# Shaping a helical minibinder against an NTF2 family protein

Our target is a nuclear transport factor 2 family protein from Sphingomonadales. Its site is a stretch of strands and neighboring loops, where methionines, tyrosines and other hydrophobic residues lie among charged side chains.

Here is the target: MRSPDEEAALAVVDRMKEGWQKLDGDLILSLFHDDAVMQSMMKEPYRGKAEIKAMLDGFFAIATAVRMEVLNRRVEGNVVTLERRDHFTARGKSGILPAVGIFEVEDGLIRTWREYYDWGMYERQIAD

And here is our starting binder, 85 residues long: SDDADNFDRFVRFLGRFRRYAEDVLRRIRRRGDDDRDRRARRAAAELVSEIVREYLRDRGRLFSDDNVDDLYDEFKDRLDDAARR

This is the structural model for those sequences.
């Protein structure tokens, strides 16, 4: 049986998925702590809502569709791990990006979100 | 199932490597060398991308109990080499 913390963490991640699939940047942003950290791979992280918002605005400027096909979902304590294939349309090009996300949830909001994917695959699919 | 076990091994491997890489990058950042910090961070990202690509290619058979420690040492050494220069 899952603990209340585990149930809360899963609920937040389900809302995150909803936000992305609706292209709803305000919903997505509302799920983060003010001082949350979002980091793709080992690149420079986005720290705090202002930087995360700028990242979201940049993505939604070019994206017109997102569907997250969840392959594996796992929760332990306050940590959710999500393996997906993200089906997207960006810059008029459709693609699929396999990715793993690791979310740490605290007090019903995301404290950290780390994304892992093949960097070259992503870049090639969105190239001009 | 084998797929679920491979996913768990991949996640553990990735977490272990990430924590090590963060320690390396933190030490470099403390020295204030912005160029080295950028190069080391890019190297770490490329190594993580390779780890992810290997998982996606064969659904994690690379991370078998027989391989995993040697594989980790290889990736750790490659990051250490990149971070030194």
């Amino acid at each position: 049986m899952r603990s209340p913390d585990e149930e809360a963490a899963l609920a937040v991640v389900d809302r995150m998925k909803e936000g992305w699939q609706k292209l709803d940047g305000d919903l997505i942003l509302s799920l983060f702590h003010d001082d949350a950290v979002m980091q793709s791979m080992m690149k420079e992280p986005y720290r705090g809502k202002a930087e995360i918002k700028a990242m979201l605005d940049g993505f939604f400027a070019i994206a017109t569709a997102v569907r997250m096909e969840v392959l594996n979902r796992r929760v332990e304590g306050n940590v959710v791990t999500l393996e997906r294939r993200d089906h997207f349309t960006a810059r008029g090009k459709s693609g699929i990006l396999p990715a793993v996300g690791i979310f740490e949830v605290e007090d019903g909001l995301i404290r950290t979100w780390r994304e892992y994917y093949d960097w070259g695959m992503y870049e090639r699919q969105i190239a001009d | 199932s084998d797929d679920a076990d491979n996913f768990d091994r991949f996640v553990r491997f990735l977490g272990r490597f990430r924590r090590y890489a963060e320690d390396v990058l933190r030490r470099i950042r403390r020295r204030g060398d912005d160029d080295r910090d950028r190069r080391a961070r890019r190297a770490a990202a490329e190594l993580v991308s390779e780890i992810v690509r290997e998982y996606l290619r064969d659904r994690g058979r690379l991370f078998s109990d027989d391989n995993v420690d040697d594989l980790y040492d290889e990736f750790k050494d490659r990051l250490d080499d990149a971070a030194r220069r």

Every structure and binding change we discuss is computed, not measured.

The binder's first helix lies mainly along the target's strands, while its second meets the target loops around M42 and D118. Each trial makes one mutation in the best design so far, which we call the baseline, and only a predicted improvement is carried forward.

## Trial 1: A44Y

Introduced into the starting design, A44Y produces a large loss in predicted binding. The alanine, on helix 2, rests against target M42. Tyrosine finds no lasting contact, the binder shifts, and binder R29 and R41 lose polar links to that loop. The ring probably does not fit.

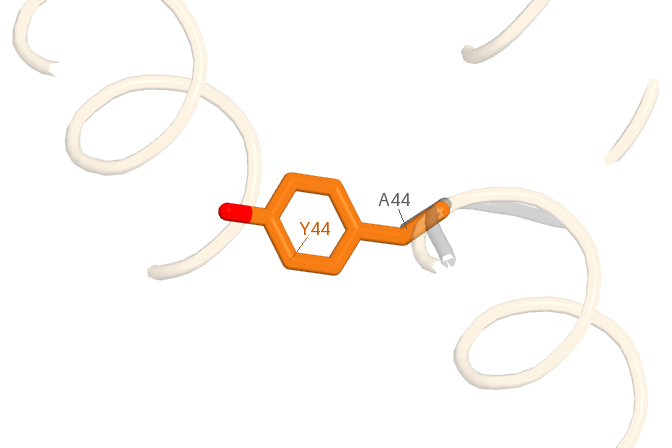
A44Y, with the old binder overlaid on the new pose: the old side chain is gray, the new one orange, and target residues, otherwise blue, are too distant to appear. Dashes in these pictures mark polar contacts in a single prediction; the text goes by what most predictions agree on, which may be fewer bonds.

## Trial 2: S49V

S49V likely binds less well than the baseline, according to the prediction. This helix 2 serine hydrogen-bonds to target D118 and the backbone of W119. Valine touches both, plus target M41, but cannot make those bonds, and packing seems a poor replacement.

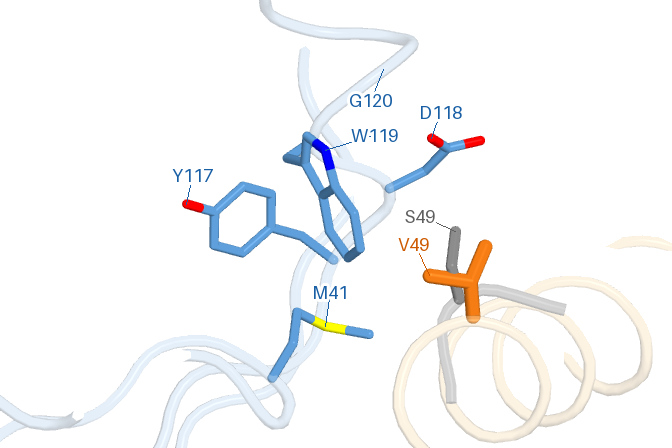
S49V among target M41, D118 and W119.

## Trial 3: R29F

Predicted affinity after R29F is reduced. The helix 1 arginine forms a salt bridge with target E44, whereas phenylalanine has no stable partner. The binder moves and its R41 also loses E44, suggesting that charge pairing helps position it.

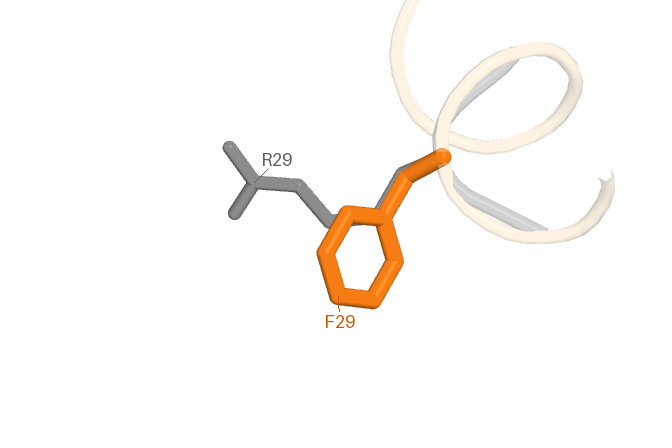
R29F, with the old binder overlaid on the new pose and no target residue near enough to draw.

## Trial 4: A45N

The modelled effect of A45N on binding is favorable. On helix 2, alanine leans against target W119. Asparagine instead lies against target M42 and hydrogen-bonds to its backbone, plausibly tying the helix to that loop. This becomes our baseline.

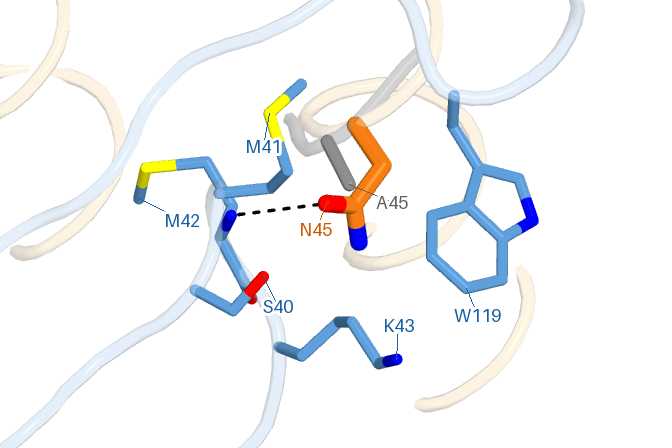
A45N beside target M41, M42, K43 and W119.

## Trial 5: R53L

The R53L mutation reduces predicted affinity. Arginine reaches from helix 2 to form a salt bridge with target D118, which the shorter, uncharged leucine only grazes. Binder S49 also loses its bond to target W119. This acidic spot appears to prefer a positive partner.

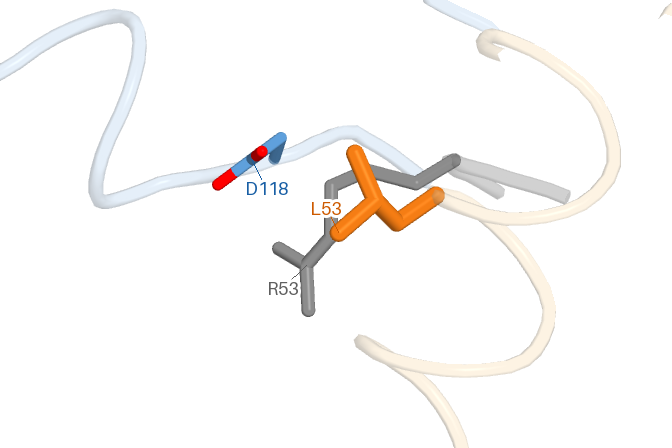
R53L next to target D118.

## Trial 6: F7R

With F7R, computed binding deteriorates. The helix 1 phenylalanine spreads across target N72, R74, T81, E83 and V100. Arginine keeps N72 and forms a salt bridge with E83, but that apparently cannot replace a flat ring covering the strands.

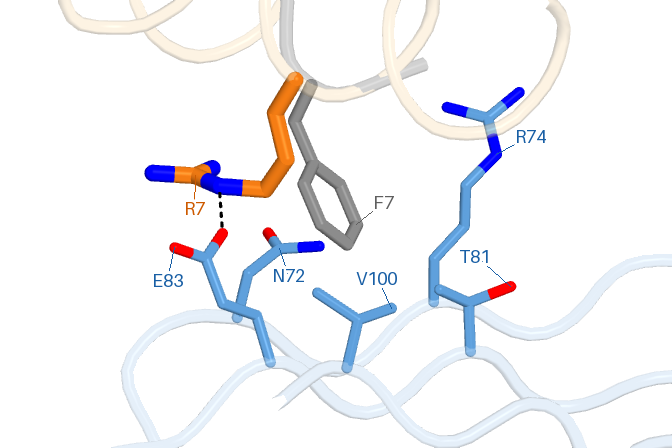
F7R with target N72, R74, T81, E83 and V100.

## Trial 7: G15E

Introduced into the baseline, G15E produces a gain in predicted binding. Glycine offers the target nothing at this helix 1 position. Glutamate lies against target I102 and Y116, pairs with the charge of R114 and hydrogen-bonds to Y116, so it seems to fill an unused spot with matching chemistry. We carry E15 forward alongside N45.

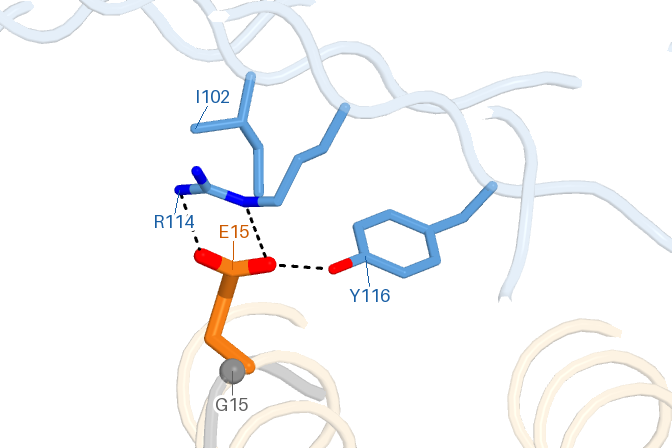
G15E with target I102, R114 and Y116.

## Trial 8: A4D

A4D is expected to bind about as well as the baseline. Near the start of helix 1, alanine only brushes target R74, while aspartate forms a salt bridge with it. Perhaps this adds little because binder D8 already pairs with that arginine. We keep alanine.

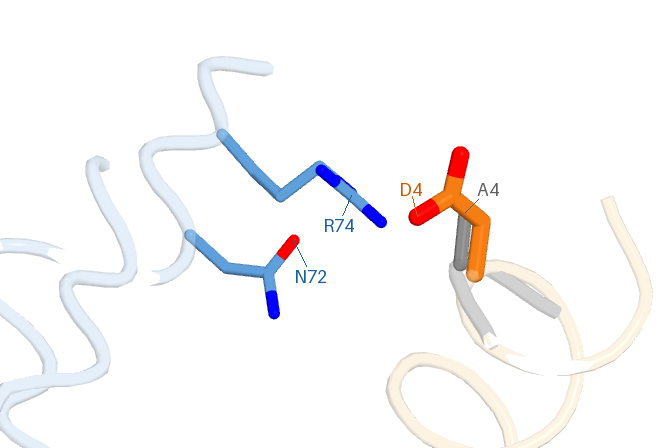
A4D near target N72 and R74.

## Trial 9: R18L

Modelled affinity falls after R18L. Leucine removes a positive charge near target R114 and still touches M42 and Y116. However, the arginine's hydrogen bond to Y116 goes, and binder E15 loses its links to both R114 and Y116. We can infer that R18 supports its helix 1 neighbor.

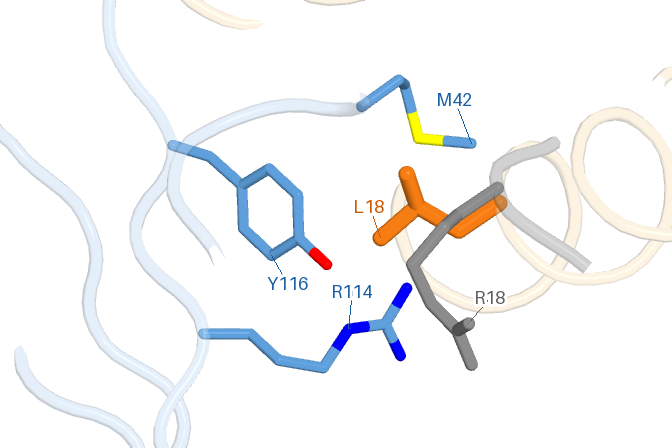
R18L among target M42, R114 and Y116.

## Trial 10: Y55L

The predicted effect of Y55L is detrimental. This helix 2 tyrosine presses against target E83 and hydrogen-bonds to it; leucine hardly reaches E83 or V100. Ring and hydroxyl disappear together, so this trial cannot separate their contributions.

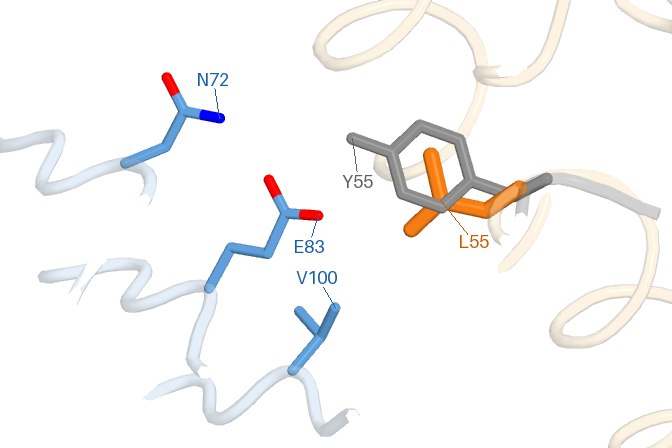
Y55L near target N72, E83 and V100.

## Trial 11: N45A

The N45A reversion is neutral for predicted affinity. Alanine gives up the backbone bond to target M42 and returns to W119. Asparagine helped earlier, so it may matter less with binder E15 present, though the contacts do not explain why. N45 stays.

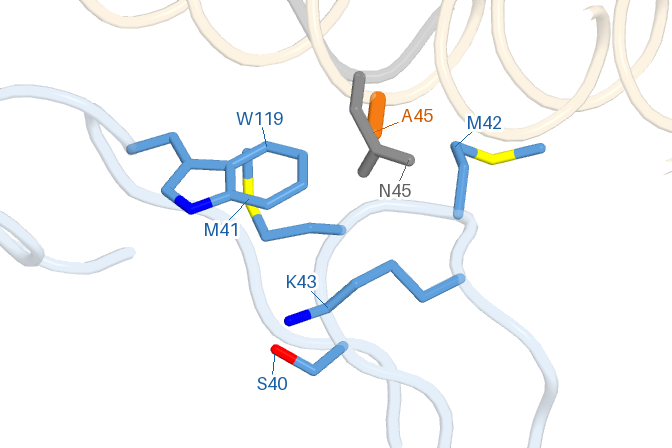
N45A beside target M41, M42, K43 and W119.

## Trial 12: V48E

With V48E, computed binding deteriorates sharply. Valine on helix 2 nestles among target M41, M42 and Y116. Glutamate instead bonds to target R114 and Y116, the binder shifts, and its E15 loses I102 and Y116. A charge probably suits this hydrophobic patch poorly and may compete with E15.

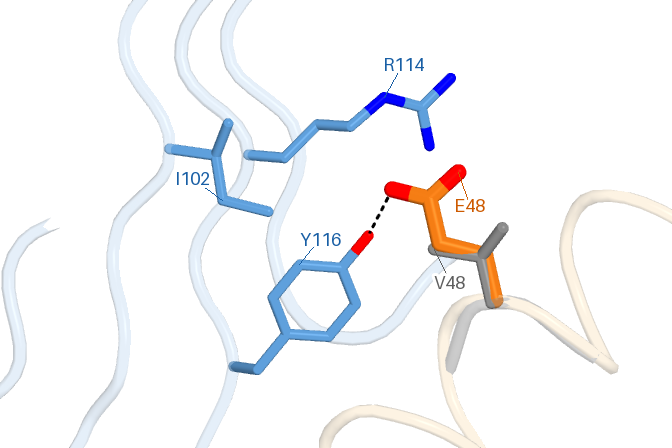
V48E with target I102, R114 and Y116, the old binder overlaid on the new pose.

## Trial 13: V52F

V52F produces no net change in predicted binding. The helix 2 valine contacts target Y116 and Y117, and phenylalanine adds P98, A99 and V100. Meanwhile, binder F10 loses target V100 and binder R18 loses its bond to Y116, possibly cancelling the gain. We keep valine.

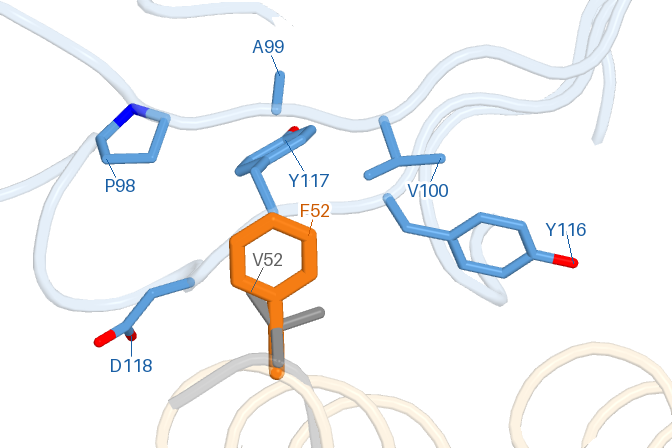
V52F among target P98, A99, V100, Y116 and Y117.

## Trial 14: R41H

Predicted binding for R41H roughly equals the baseline's. The helix 2 arginine bonds to the target's M42 backbone, lies along K43 and pairs with E44, while histidine merely skims M42. The contacts do not explain why losing so much costs so little. R41 remains.

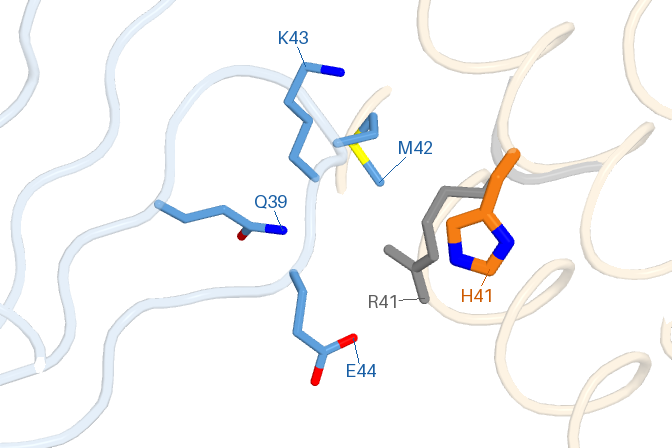
R41H near target M42, K43 and E44.

## Trial 15: E22G

Computed affinity after E22G is essentially unchanged. On helix 1, glutamate hydrogen-bonds to target Q39 and touches M42; glycine retains only a faint M42 contact. These interactions seem dispensable, but without a gain we keep E22.

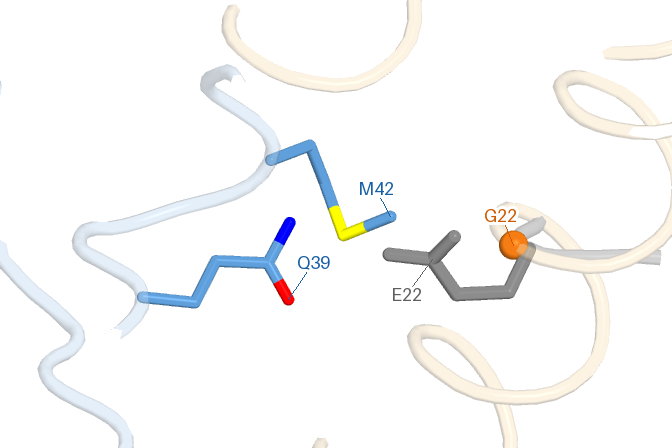
E22G beside target Q39 and M42.

## Trial 16: E15A

The modelled effect of E15A is unfavorable. Alanine loses the glutamate's contacts with target I102, R114 and Y116, and binder R18 no longer bonds to Y116. This suggests that the earlier gain comes from glutamate's interactions, beyond simply replacing a flexible glycine in a helix.

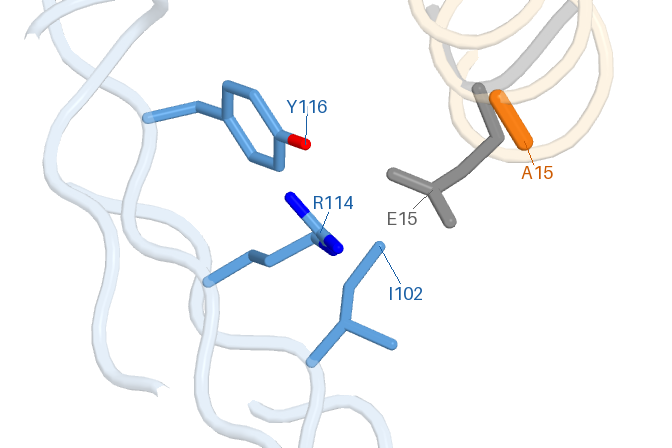
E15A with target I102, R114 and Y116.

## Trial 17: L56A

The L56A mutation leaves predicted affinity about the same. Late in helix 2, either side chain reaches target P98, so bulk seems unnecessary. Binder Y55 also loses its hydrogen bond to target E83, hinting that its ring matters more than its hydroxyl. Leucine stays.

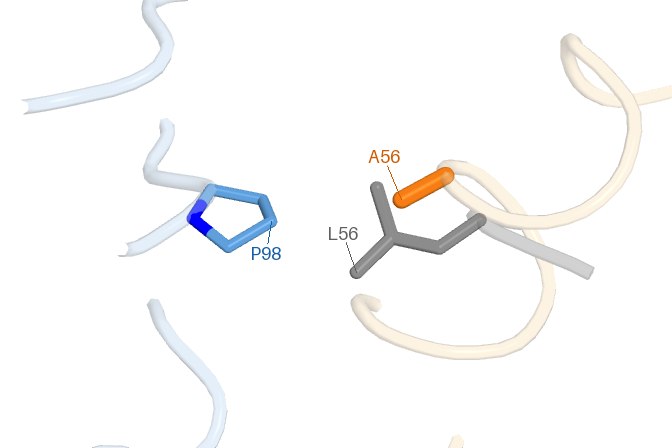
L56A next to target P98.

## Trial 18: V48A

With V48A, modelled binding holds steady. Alanine loses target Y116 and only lightly meets M41 and M42. Compare that with glutamate: this position apparently tolerates shrinking much better than a longer, charged side chain. We retain valine.

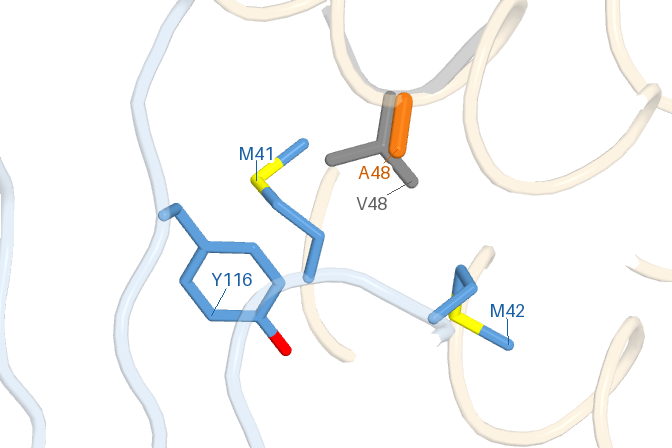
V48A among target M41, M42 and Y116.

## Trial 19: V52A

V52A produces a loss in predicted binding. Alanine still touches target Y117 but no longer reaches Y116. Valine and phenylalanine contact both and fare alike, so this position seems to need enough bulk to span the pair.

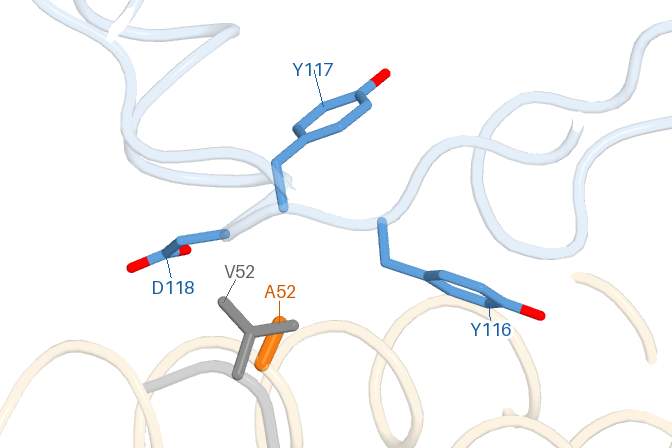
V52A beside target Y116, Y117 and D118.

## The resulting design

The best design overall combines A45N and G15E, and its predicted binding is far better than the starting design's, with a confidently modelled interface.

Here is its sequence: SDDADNFDRFVRFLERFRRYAEDVLRRIRRRGDDDRDRRARRAANELVSEIVREYLRDRGRLFSDDNVDDLYDEFKDRLDDAARR

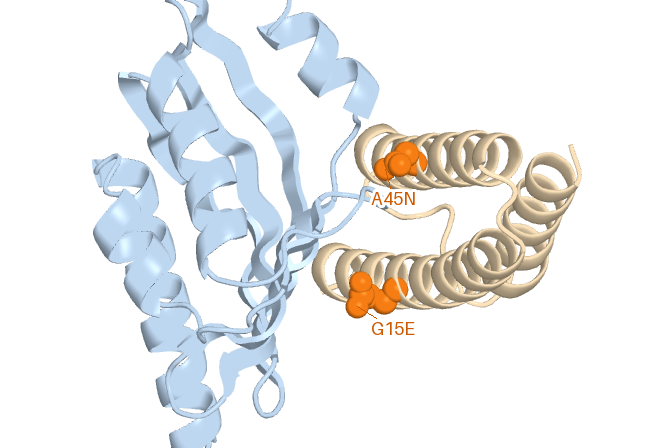
The final complex, with the target pale blue, the binder pale orange, and the changed side chains, E15 and N45, as orange spheres.

## What this target wants

On the binder's first helix, the predictions favor an aromatic ring at position 7 across the strands and a glutamate at 15 facing target R114 and Y116, supported by arginine at 18. Arginine at 29 suits target E44.

On the second helix, they favor a small residue at 44, a compact nonpolar one at 48, a hydrophobic one at least as large as valine at 52, and tyrosine at 55. Serine at 49 and arginine at 53 suit the region around target D118. Asparagine at 45 helps initially but appears optional once E15 is present.

The predictions argue against bulk at binder position 44, negative charge at 48, and hydrophobic replacements at 18, 29, 49 or 53. And as positions 7 and 48 suggest, we should avoid giving up well-fitted packing just to gain a salt bridge.